How does a binder grip a surface that is part oily and part polar? The site we are looking at lies mostly on beta strands, where phenylalanines and methionines sit among serines, threonines and charged side chains. It belongs to a Lachnospiraceae protein with a threonine/serine exporter-like N-terminal domain.

Here is the target: MENEDKKVLDLSMEAGRILLDAGAEIFRVEETIKRIAMAFGIEKCSPFVMSTGIFLTAENEEGEMYASVKHIPIQGAKLHRIAAVNQLSREIVEGKYTIEEAEKKTGRN

And here is the starting binder, a nanobody, numbered sequentially along its chain: EVQLVESGGGLVRAGGSLRLSCAASLRPSSSYVYLFGWFRQDPGKEREFVAAISWNGGSTSYPDSVKGRFTISKDNARNAVYLQMNNLKPEDTAVYYCAVVVVRRGTLERSAYWGQGTQVTVSS

The two are predicted to dock like this:
């Protein structure tokens, strides 16, 4: 039903995962997840980083709740990955990409 | 407040299986969303995520280290979650904790509750 909302939340979670895996501060990870979700129309979003997991709940315009958890492997800080995701996040907030385009940008290639 | 009680831990040989249970003292409400998880911790190390399940949709998540060997499941009638652990390895030895994240709809206020843990020891 809300396949597009799931795509938005998956994108937000992947950005958060990359940041956390790269050693970003938890506050920044949660803020980035919220900003990306909001940019694509999901304004009620509650990320919660807990150990090596990111717990995400969100509520769409129709009041439907979504919940997801993603594991983050422990790795050292990688500043270039942090900078890349931060730049992508800014461009998303500016409206530069569709959800599909943003998904490709979070891929390794 | 929510209380979580783990059980099912113990000593098992490598290659064996265990099933952990987590009973929750809560009455699920449509006003809240619930995410249950299992975590584990060796002394002196940070707690590690092991498995999670969303209560509403039943979706699950696992790290690569346990994927294919561990399965989280839920029982709505008993307000319980389970962790089936197969093909256990010595590196799975840890205290295993159940946790729940409870999020209120609308406001998105959140709370997290932890169980007291159950020891799992895998001998070679």
């Amino acid at each position: 039903m809300e396949n597009e909302d799931k795509k938005v939340l998956d994108l937000s979670m992947e950005a958060g995962r990359i940041l956390l895996d790269a050693g970003a501060e938890i506050f920044r990870v949660e803020e980035t997840i919220k900003r990306i979700a909001m940019a694509f129309g999901i304004e009620k979003c509650s990320p919660f980083v807990m150990s090596t997991g990111i717990f995400l709940t969100a509520e769409n315009e129709e009041g439907e709740m979504y919940a997801s958890v993603k594991h983050i492997p422990i790795q050292g800080a990688k500043l270039h990955r942090i900078a890349a995701v931060n730049q992508l996040s800014r461009e998303i907030v500016e409206g530069k990409y569709t959800i599909e385009e943003a998904e490709k940008k979070t891929g390794r290639n | 407040e929510v209380q979580l009680v783990e059980s099912g831990g113990g000593l098992v040989r490598a290659g064996g299986s265990l099933r952990l249970s987590c009973a929750a003292s809560l009455r699920p409400s449509s006003s809240y969303v619930y995410l249950f998880g299992w975590f584990r911790q060796d002394p002196g190390k940070e707690r590690e995520f092991v498995a999670a399940i969303s209560w509403n949709g039943g979706s699950t998540s696992y790290p690569d280290s346990v994927k294919g060997r561990f399965t989280i499941s839920k029982d709505n009638a008993r307000n319980a979650v389970y962790l089936q652990m197969n093909n256990l390895k010595p590196e799975d030895t840890a205290v295993y904790y159940c946790a729940v994240v409870v999020v209120r709809r609308g406001t998105l206020e959140r709370s997290a509750y932890w169980g007291q843990g159950t020891q799992v020891t895998v001998s070679s």

Every structure and binding effect we discuss is inferred by computation, and none is observed in an experiment.

We begin with valine 33 to phenylalanine in CDR1, plus valine 103 to histidine and leucine 108 to tryptophan in CDR3. Predicted affinity decreases. Val33 originally rests on target Met65, Val103 grazes Thr57, and Leu108 lies along Lys44, Cys45 and Ser46. Three rings may be too bulky, but no reliable pose emerges to confirm that.

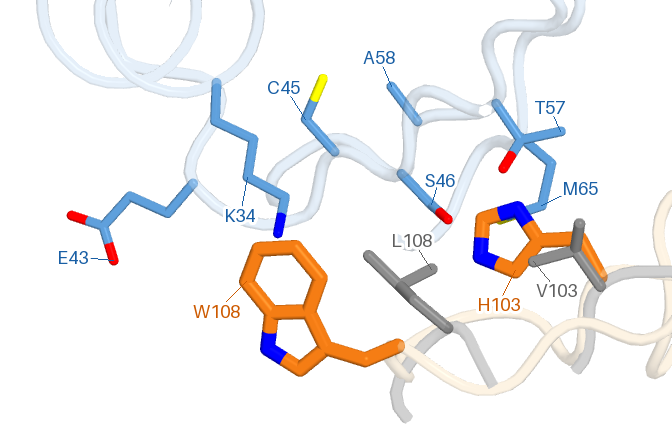
Leucine 108 to tryptophan and valine 103 to histidine are overlaid on the earlier pose near target Cys45, Ser46 and Thr57, with old side chains gray, new ones orange and target residues blue. Dashes in these pictures mark polar contacts in a single prediction; the discussion ignores those that don't recur across predictions.

Next come serine 61 to proline in CDR2, with arginine 105 to tryptophan and alanine 112 to leucine in CDR3. This design comes out behind the start in the prediction, and its placement is uncertain. Proline lacks the hydroxyl that can bond Ser61 to the backbone of target Val69, and tryptophan cannot replace Arg105's salt bridge to Glu59. Leucine also adds bulk beside target Phe48 and Met50.

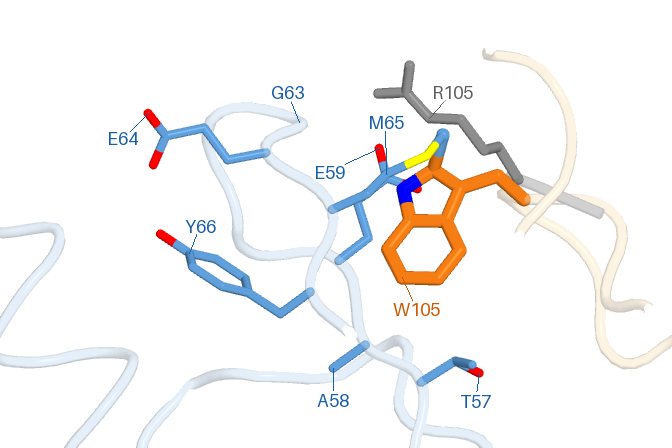
Arginine 105 to tryptophan is shown near target Glu59, Gly63 and Met65.

With leucine 108 to lysine alone, predicted affinity decreases. The model no longer settles on a pose. Plausibly, a positive charge is unwelcome where leucine packs against the target's own Lys44.

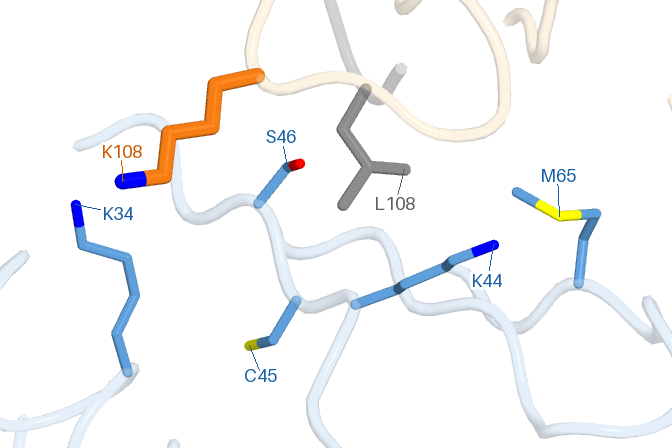
Leucine 108 to lysine is shown beside target Lys44, Cys45 and Ser46.

Now take valine 103 to serine and leucine 108 to asparagine. The prediction puts the pair behind the start. Both trade hydrocarbon for polar groups, which may weaken packing around target residues 44 to 46 and Thr57, though the new contacts are unresolved.

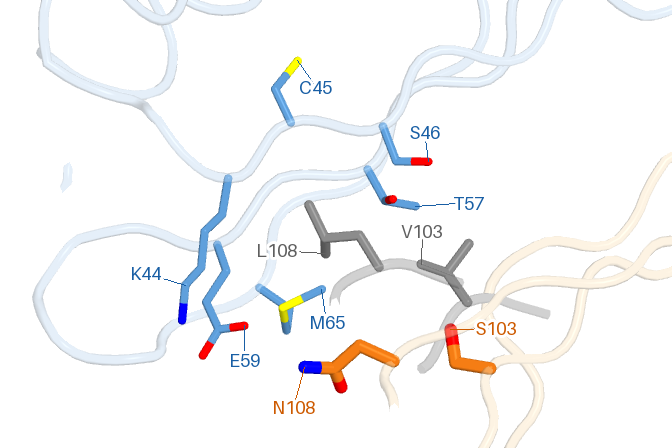
Leucine 108 to asparagine and valine 103 to serine are overlaid on the earlier pose near target Lys44, Ser46 and Thr57.

Arginine 110 to isoleucine, in CDR3, decreases predicted affinity. The arginine forms a salt bridge with target Glu30, hydrogen-bonds to the Pro47 backbone and leans on Phe48. Isoleucine could supply only the packing, which may be why no dependable pose remains.

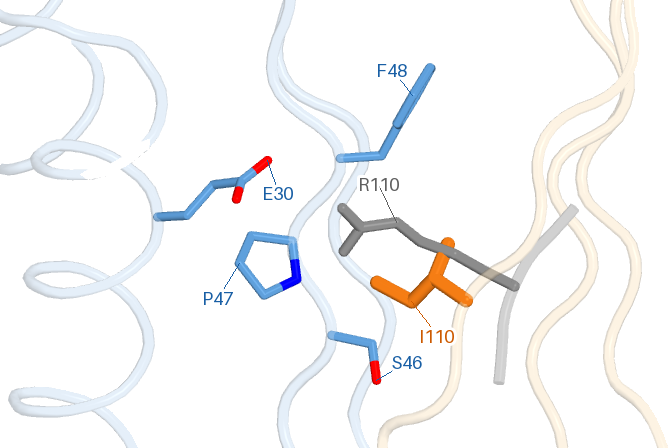
Arginine 110 to isoleucine is shown with target Glu30, Pro47 and Phe48.

Leucine 108 to methionine comes out ahead in the prediction. Methionine keeps leucine's contacts, reaches target Thr57 and Ala58 as well, and adds a backbone hydrogen bond to Ser46. A flexible, uncharged chain seems able to span the two strands. This becomes the best design so far.

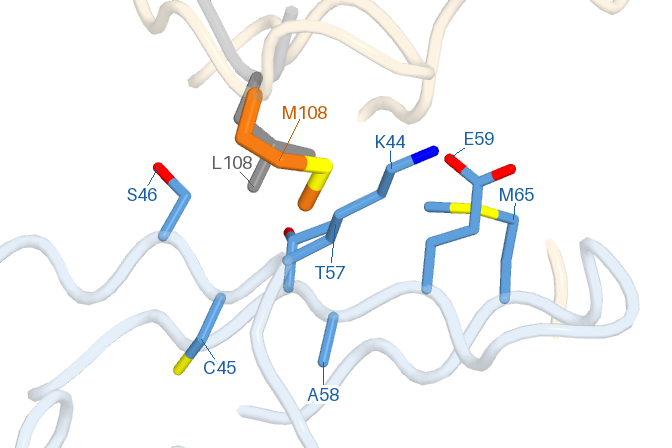
Leucine 108 to methionine is shown among target Lys44, Ser46, Thr57 and Ala58.

On that background we make valine 33 to tyrosine and, in CDR2, serine 54 to valine and serine 61 to phenylalanine. Predicted affinity increases greatly. Tyr33 retains valine's packing on target Thr57 and Met65 and adds a hydrogen bond to Glu59. Val54 covers Met65 and Ala67, where serine only brushed Ala67. Phe61 gives up the hydrogen bond to Val69 but lies across Ser68 and Val69. Framework contacts also shift around the target's Ser51 and Thr52. We cannot divide the credit, and all three substitutions carry forward.

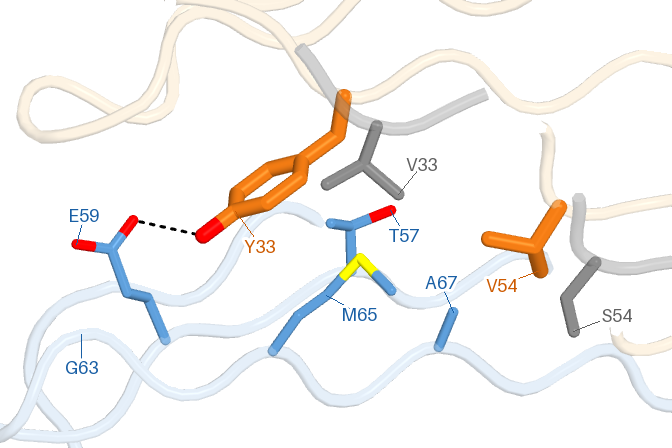
Valine 33 to tyrosine and serine 54 to valine are shown with target Thr57, Glu59, Met65 and Ala67.

Then we try tyrosine 33 to asparagine, phenylalanine 61 to tryptophan and valine 103 to proline. The design falls far behind the best design so far in the prediction, with no trustworthy pose. Asparagine may be too short to reach target Glu59, tryptophan may crowd Val69, and proline could bend CDR3 where it meets Thr57.

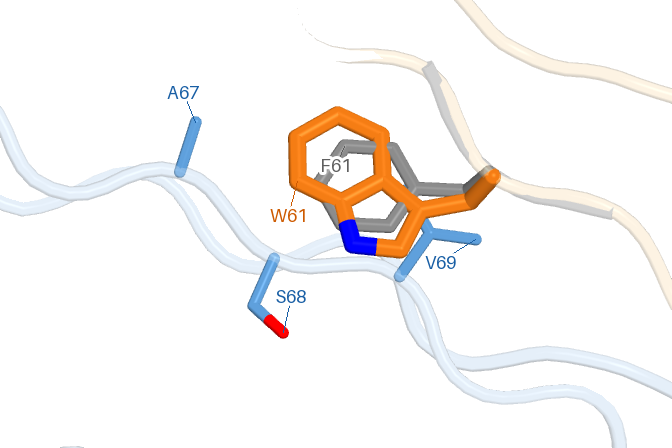
Phenylalanine 61 to tryptophan is overlaid on the earlier pose by target Ala67, Ser68 and Val69.

For tyrosine 33 to threonine, arginine 105 to threonine and alanine 112 to threonine, predicted affinity decreases sharply. Arg105 by now only skims target Glu59 and Gly63, so likelier causes are the lost tyrosine ring or a hydroxyl against Phe48. The pose is too uncertain to say.

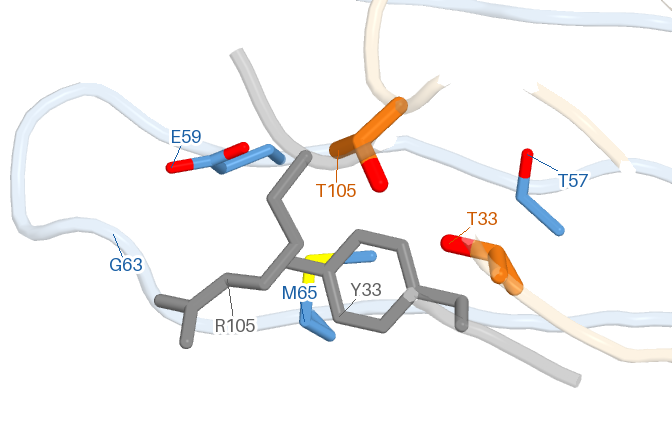
Tyrosine 33 to threonine and arginine 105 to threonine are shown near target Thr57, Glu59 and Met65.

Leucine 35 to phenylalanine in CDR1, valine 103 to threonine and methionine 108 to isoleucine together come out far behind in the prediction. Phe35 touches more of the target than leucine does, extending from Phe55 as far as Val69, and Thr103 hydrogen-bonds to Thr57. But Ile108 loses methionine's reach to target residues 57 to 59, and Tyr33 leaves Thr57. The new contacts apparently do not compensate.

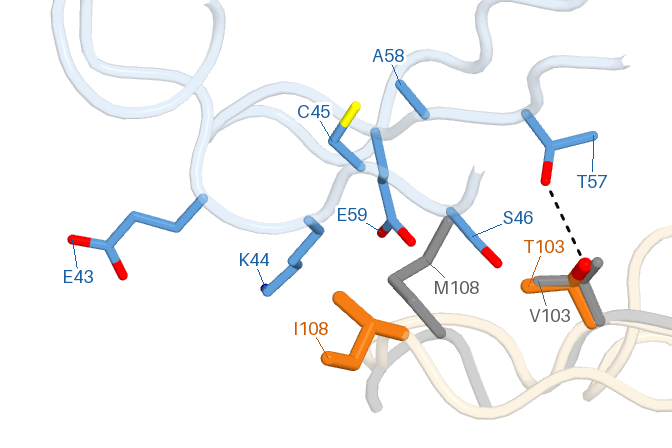
Methionine 108 to isoleucine and valine 103 to threonine are shown with target Lys44, Ser46 and Thr57.

A single substitution, leucine 35 to aspartate, brings a large decrease in predicted affinity. Leucine sits against target Phe55, and burying a carboxylate there would probably be costly. No convincing pose is found.

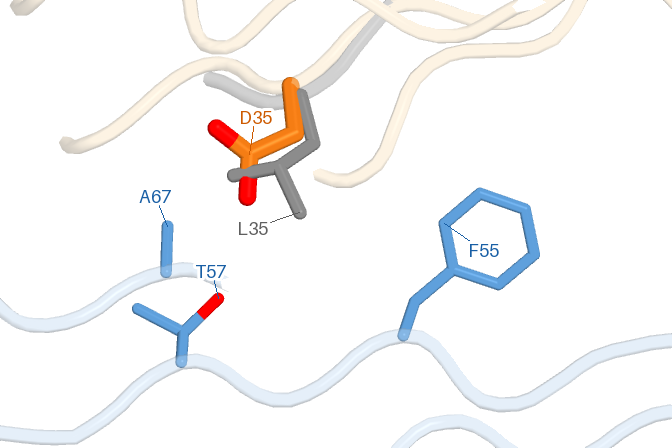
Leucine 35 to aspartate is overlaid on the earlier pose near target Phe55, Thr57 and Ala67.

When we combine tyrosine 33 to leucine with glycine 106 to arginine in CDR3, predicted affinity decreases. Of tyrosine's target partners, leucine keeps only Met65. Arg106 loses glycine's backbone hydrogen bond to Glu59 and just grazes Lys44. Arg105 regains its salt bridge, but that seems insufficient.

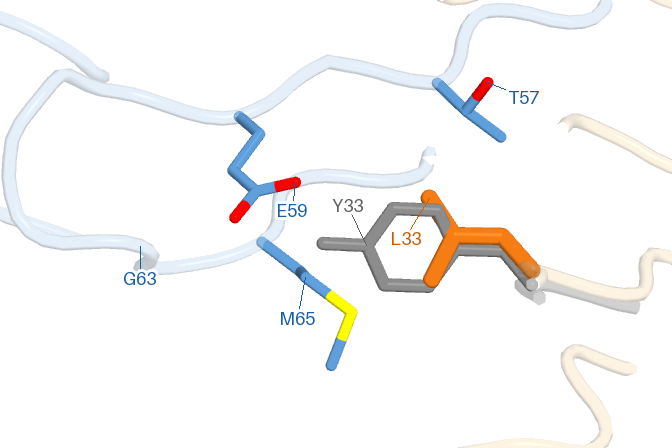
Tyrosine 33 to leucine is shown with target Thr57, Glu59 and Met65.

Tyrosine 33 to proline with valine 103 to phenylalanine lands far behind in the prediction. We have no firm pose, but proline cannot offer tyrosine's hydrogen bond to target Glu59, and phenylalanine may not fit where valine meets Thr57.

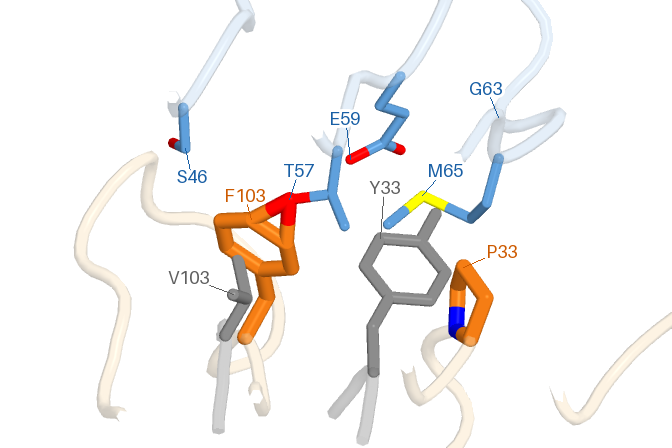
Tyrosine 33 to proline and valine 103 to phenylalanine are shown near target Thr57, Glu59 and Met65.

With arginine 105 to isoleucine and glycine 106 to lysine, predicted affinity decreases steeply. Neither new residue holds a lasting contact, and target Glu59 loses its hydrogen bonds to both Gly106 and Tyr33. Glycine may permit a loop shape that larger residues disfavor.

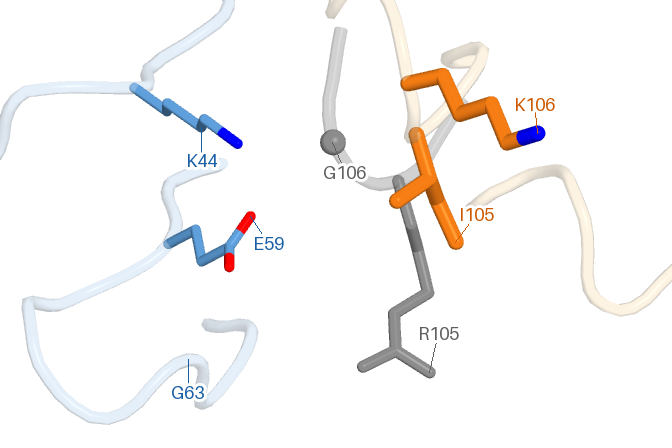
Glycine 106 to lysine and arginine 105 to isoleucine are shown near target Lys44, Glu59 and Gly63.

Phenylalanine 61 to leucine, by itself, comes out far behind in the prediction. Leucine still touches target Ser68 and Val69, and Arg105 even recovers its salt bridge, so the contacts do not explain this. Perhaps a flat ring covers that strand more closely.

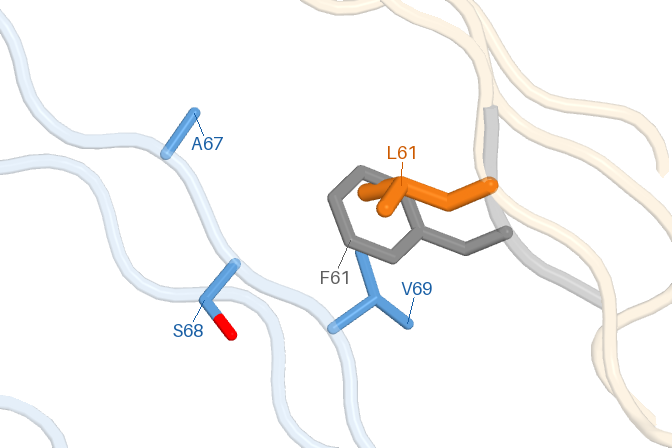
Phenylalanine 61 to leucine is shown against target Ser68 and Val69.

In CDR3 we now make valine 101 to isoleucine and alanine 112 to valine. Predicted affinity increases. Both positions already touch target Phe48. Ile101 now reaches Phe55 too, and Val103 picks up Ser46. A little extra hydrocarbon probably fills space beside the aromatic rings. The pair joins the best design so far.

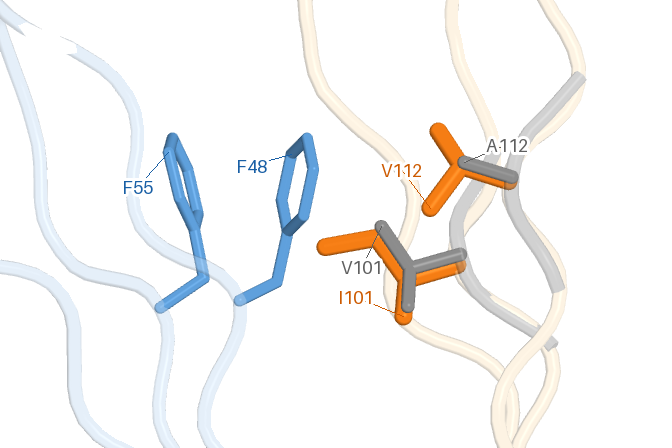
Valine 101 to isoleucine and alanine 112 to valine are shown with target Phe48 and Phe55.

Leucine 35 to arginine, phenylalanine 61 to isoleucine and valine 112 to tryptophan leave the design far behind in the prediction. Its pose is unresolved. Any of them could contribute: a charge against target Phe55, no ring over Val69, or excess bulk at Phe48.

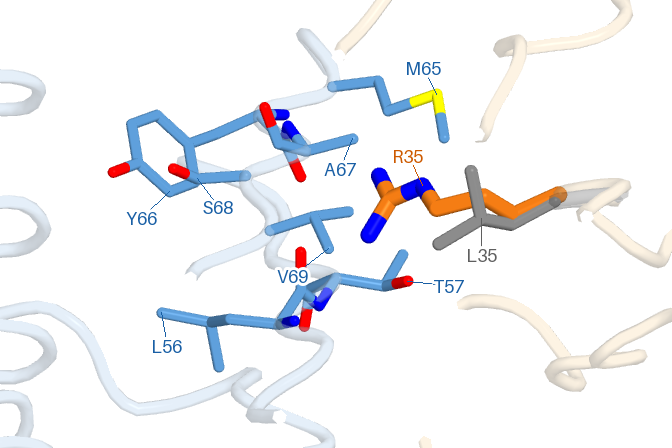
Leucine 35 to arginine is overlaid on the earlier pose near target Thr57, Met65 and Ala67.

With alanine 52 to lysine in CDR2, phenylalanine 61 to tyrosine and glycine 106 to arginine, predicted affinity decreases. Lys52 packs on target Phe55 and Val69, which alanine hardly reaches, but Leu35 moves off Phe55. Tyr61 keeps Val69 and loses Ser68, while Arg106 again forfeits the backbone bond to Glu59. These losses may outweigh the added packing.

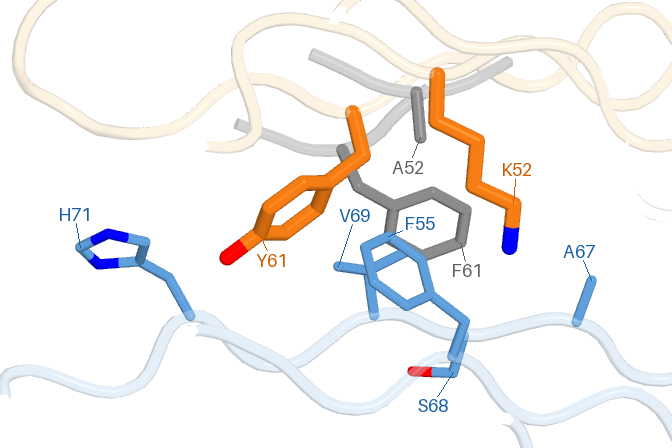
Phenylalanine 61 to tyrosine and alanine 52 to lysine are shown with target Phe55, Ser68 and Val69.

The best design overall therefore carries Tyr33, Val54, Phe61, Ile101, Met108 and Val112. It comes out far ahead of the start in the prediction, with a confidently modelled interface.

Here is its sequence: EVQLVESGGGLVRAGGSLRLSCAASLRPSSSYYYLFGWFRQDPGKEREFVAAIVWNGGSTFYPDSVKGRFTISKDNARNAVYLQMNNLKPEDTAVYYCAVIVVRRGTMERSVYWGQGTQVTVSS

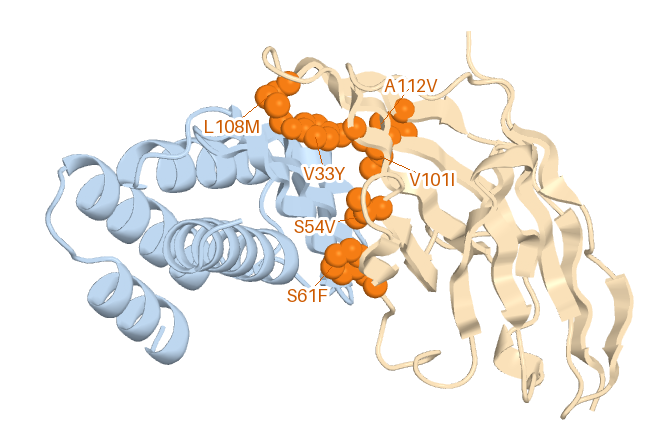
The whole final complex shows the target in pale blue and the binder in pale orange, with side chains that differ from the start as orange spheres.

So what does this target want? The predictions favor hydrophobic cover for its Phe48, Met50 and Phe55, supplied by binder Leu35, Ile101 and Val112 alongside framework Phe39, Phe49 and Trp114. They favor a flexible methionine at 108, phenylalanine at 61 over target Val69, and valine at 54 by Met65. The favored polar anchors are binder Arg110 for target Glu30, and Tyr33 and the Gly106 backbone for Glu59.

The predictions argue against charge at binder positions 35 and 108, leucine at 61, and losing Arg110. More tentatively, since these substitutions come only in combination, they disfavor replacing Tyr33 or Gly106 and putting large rings at 103 or 112.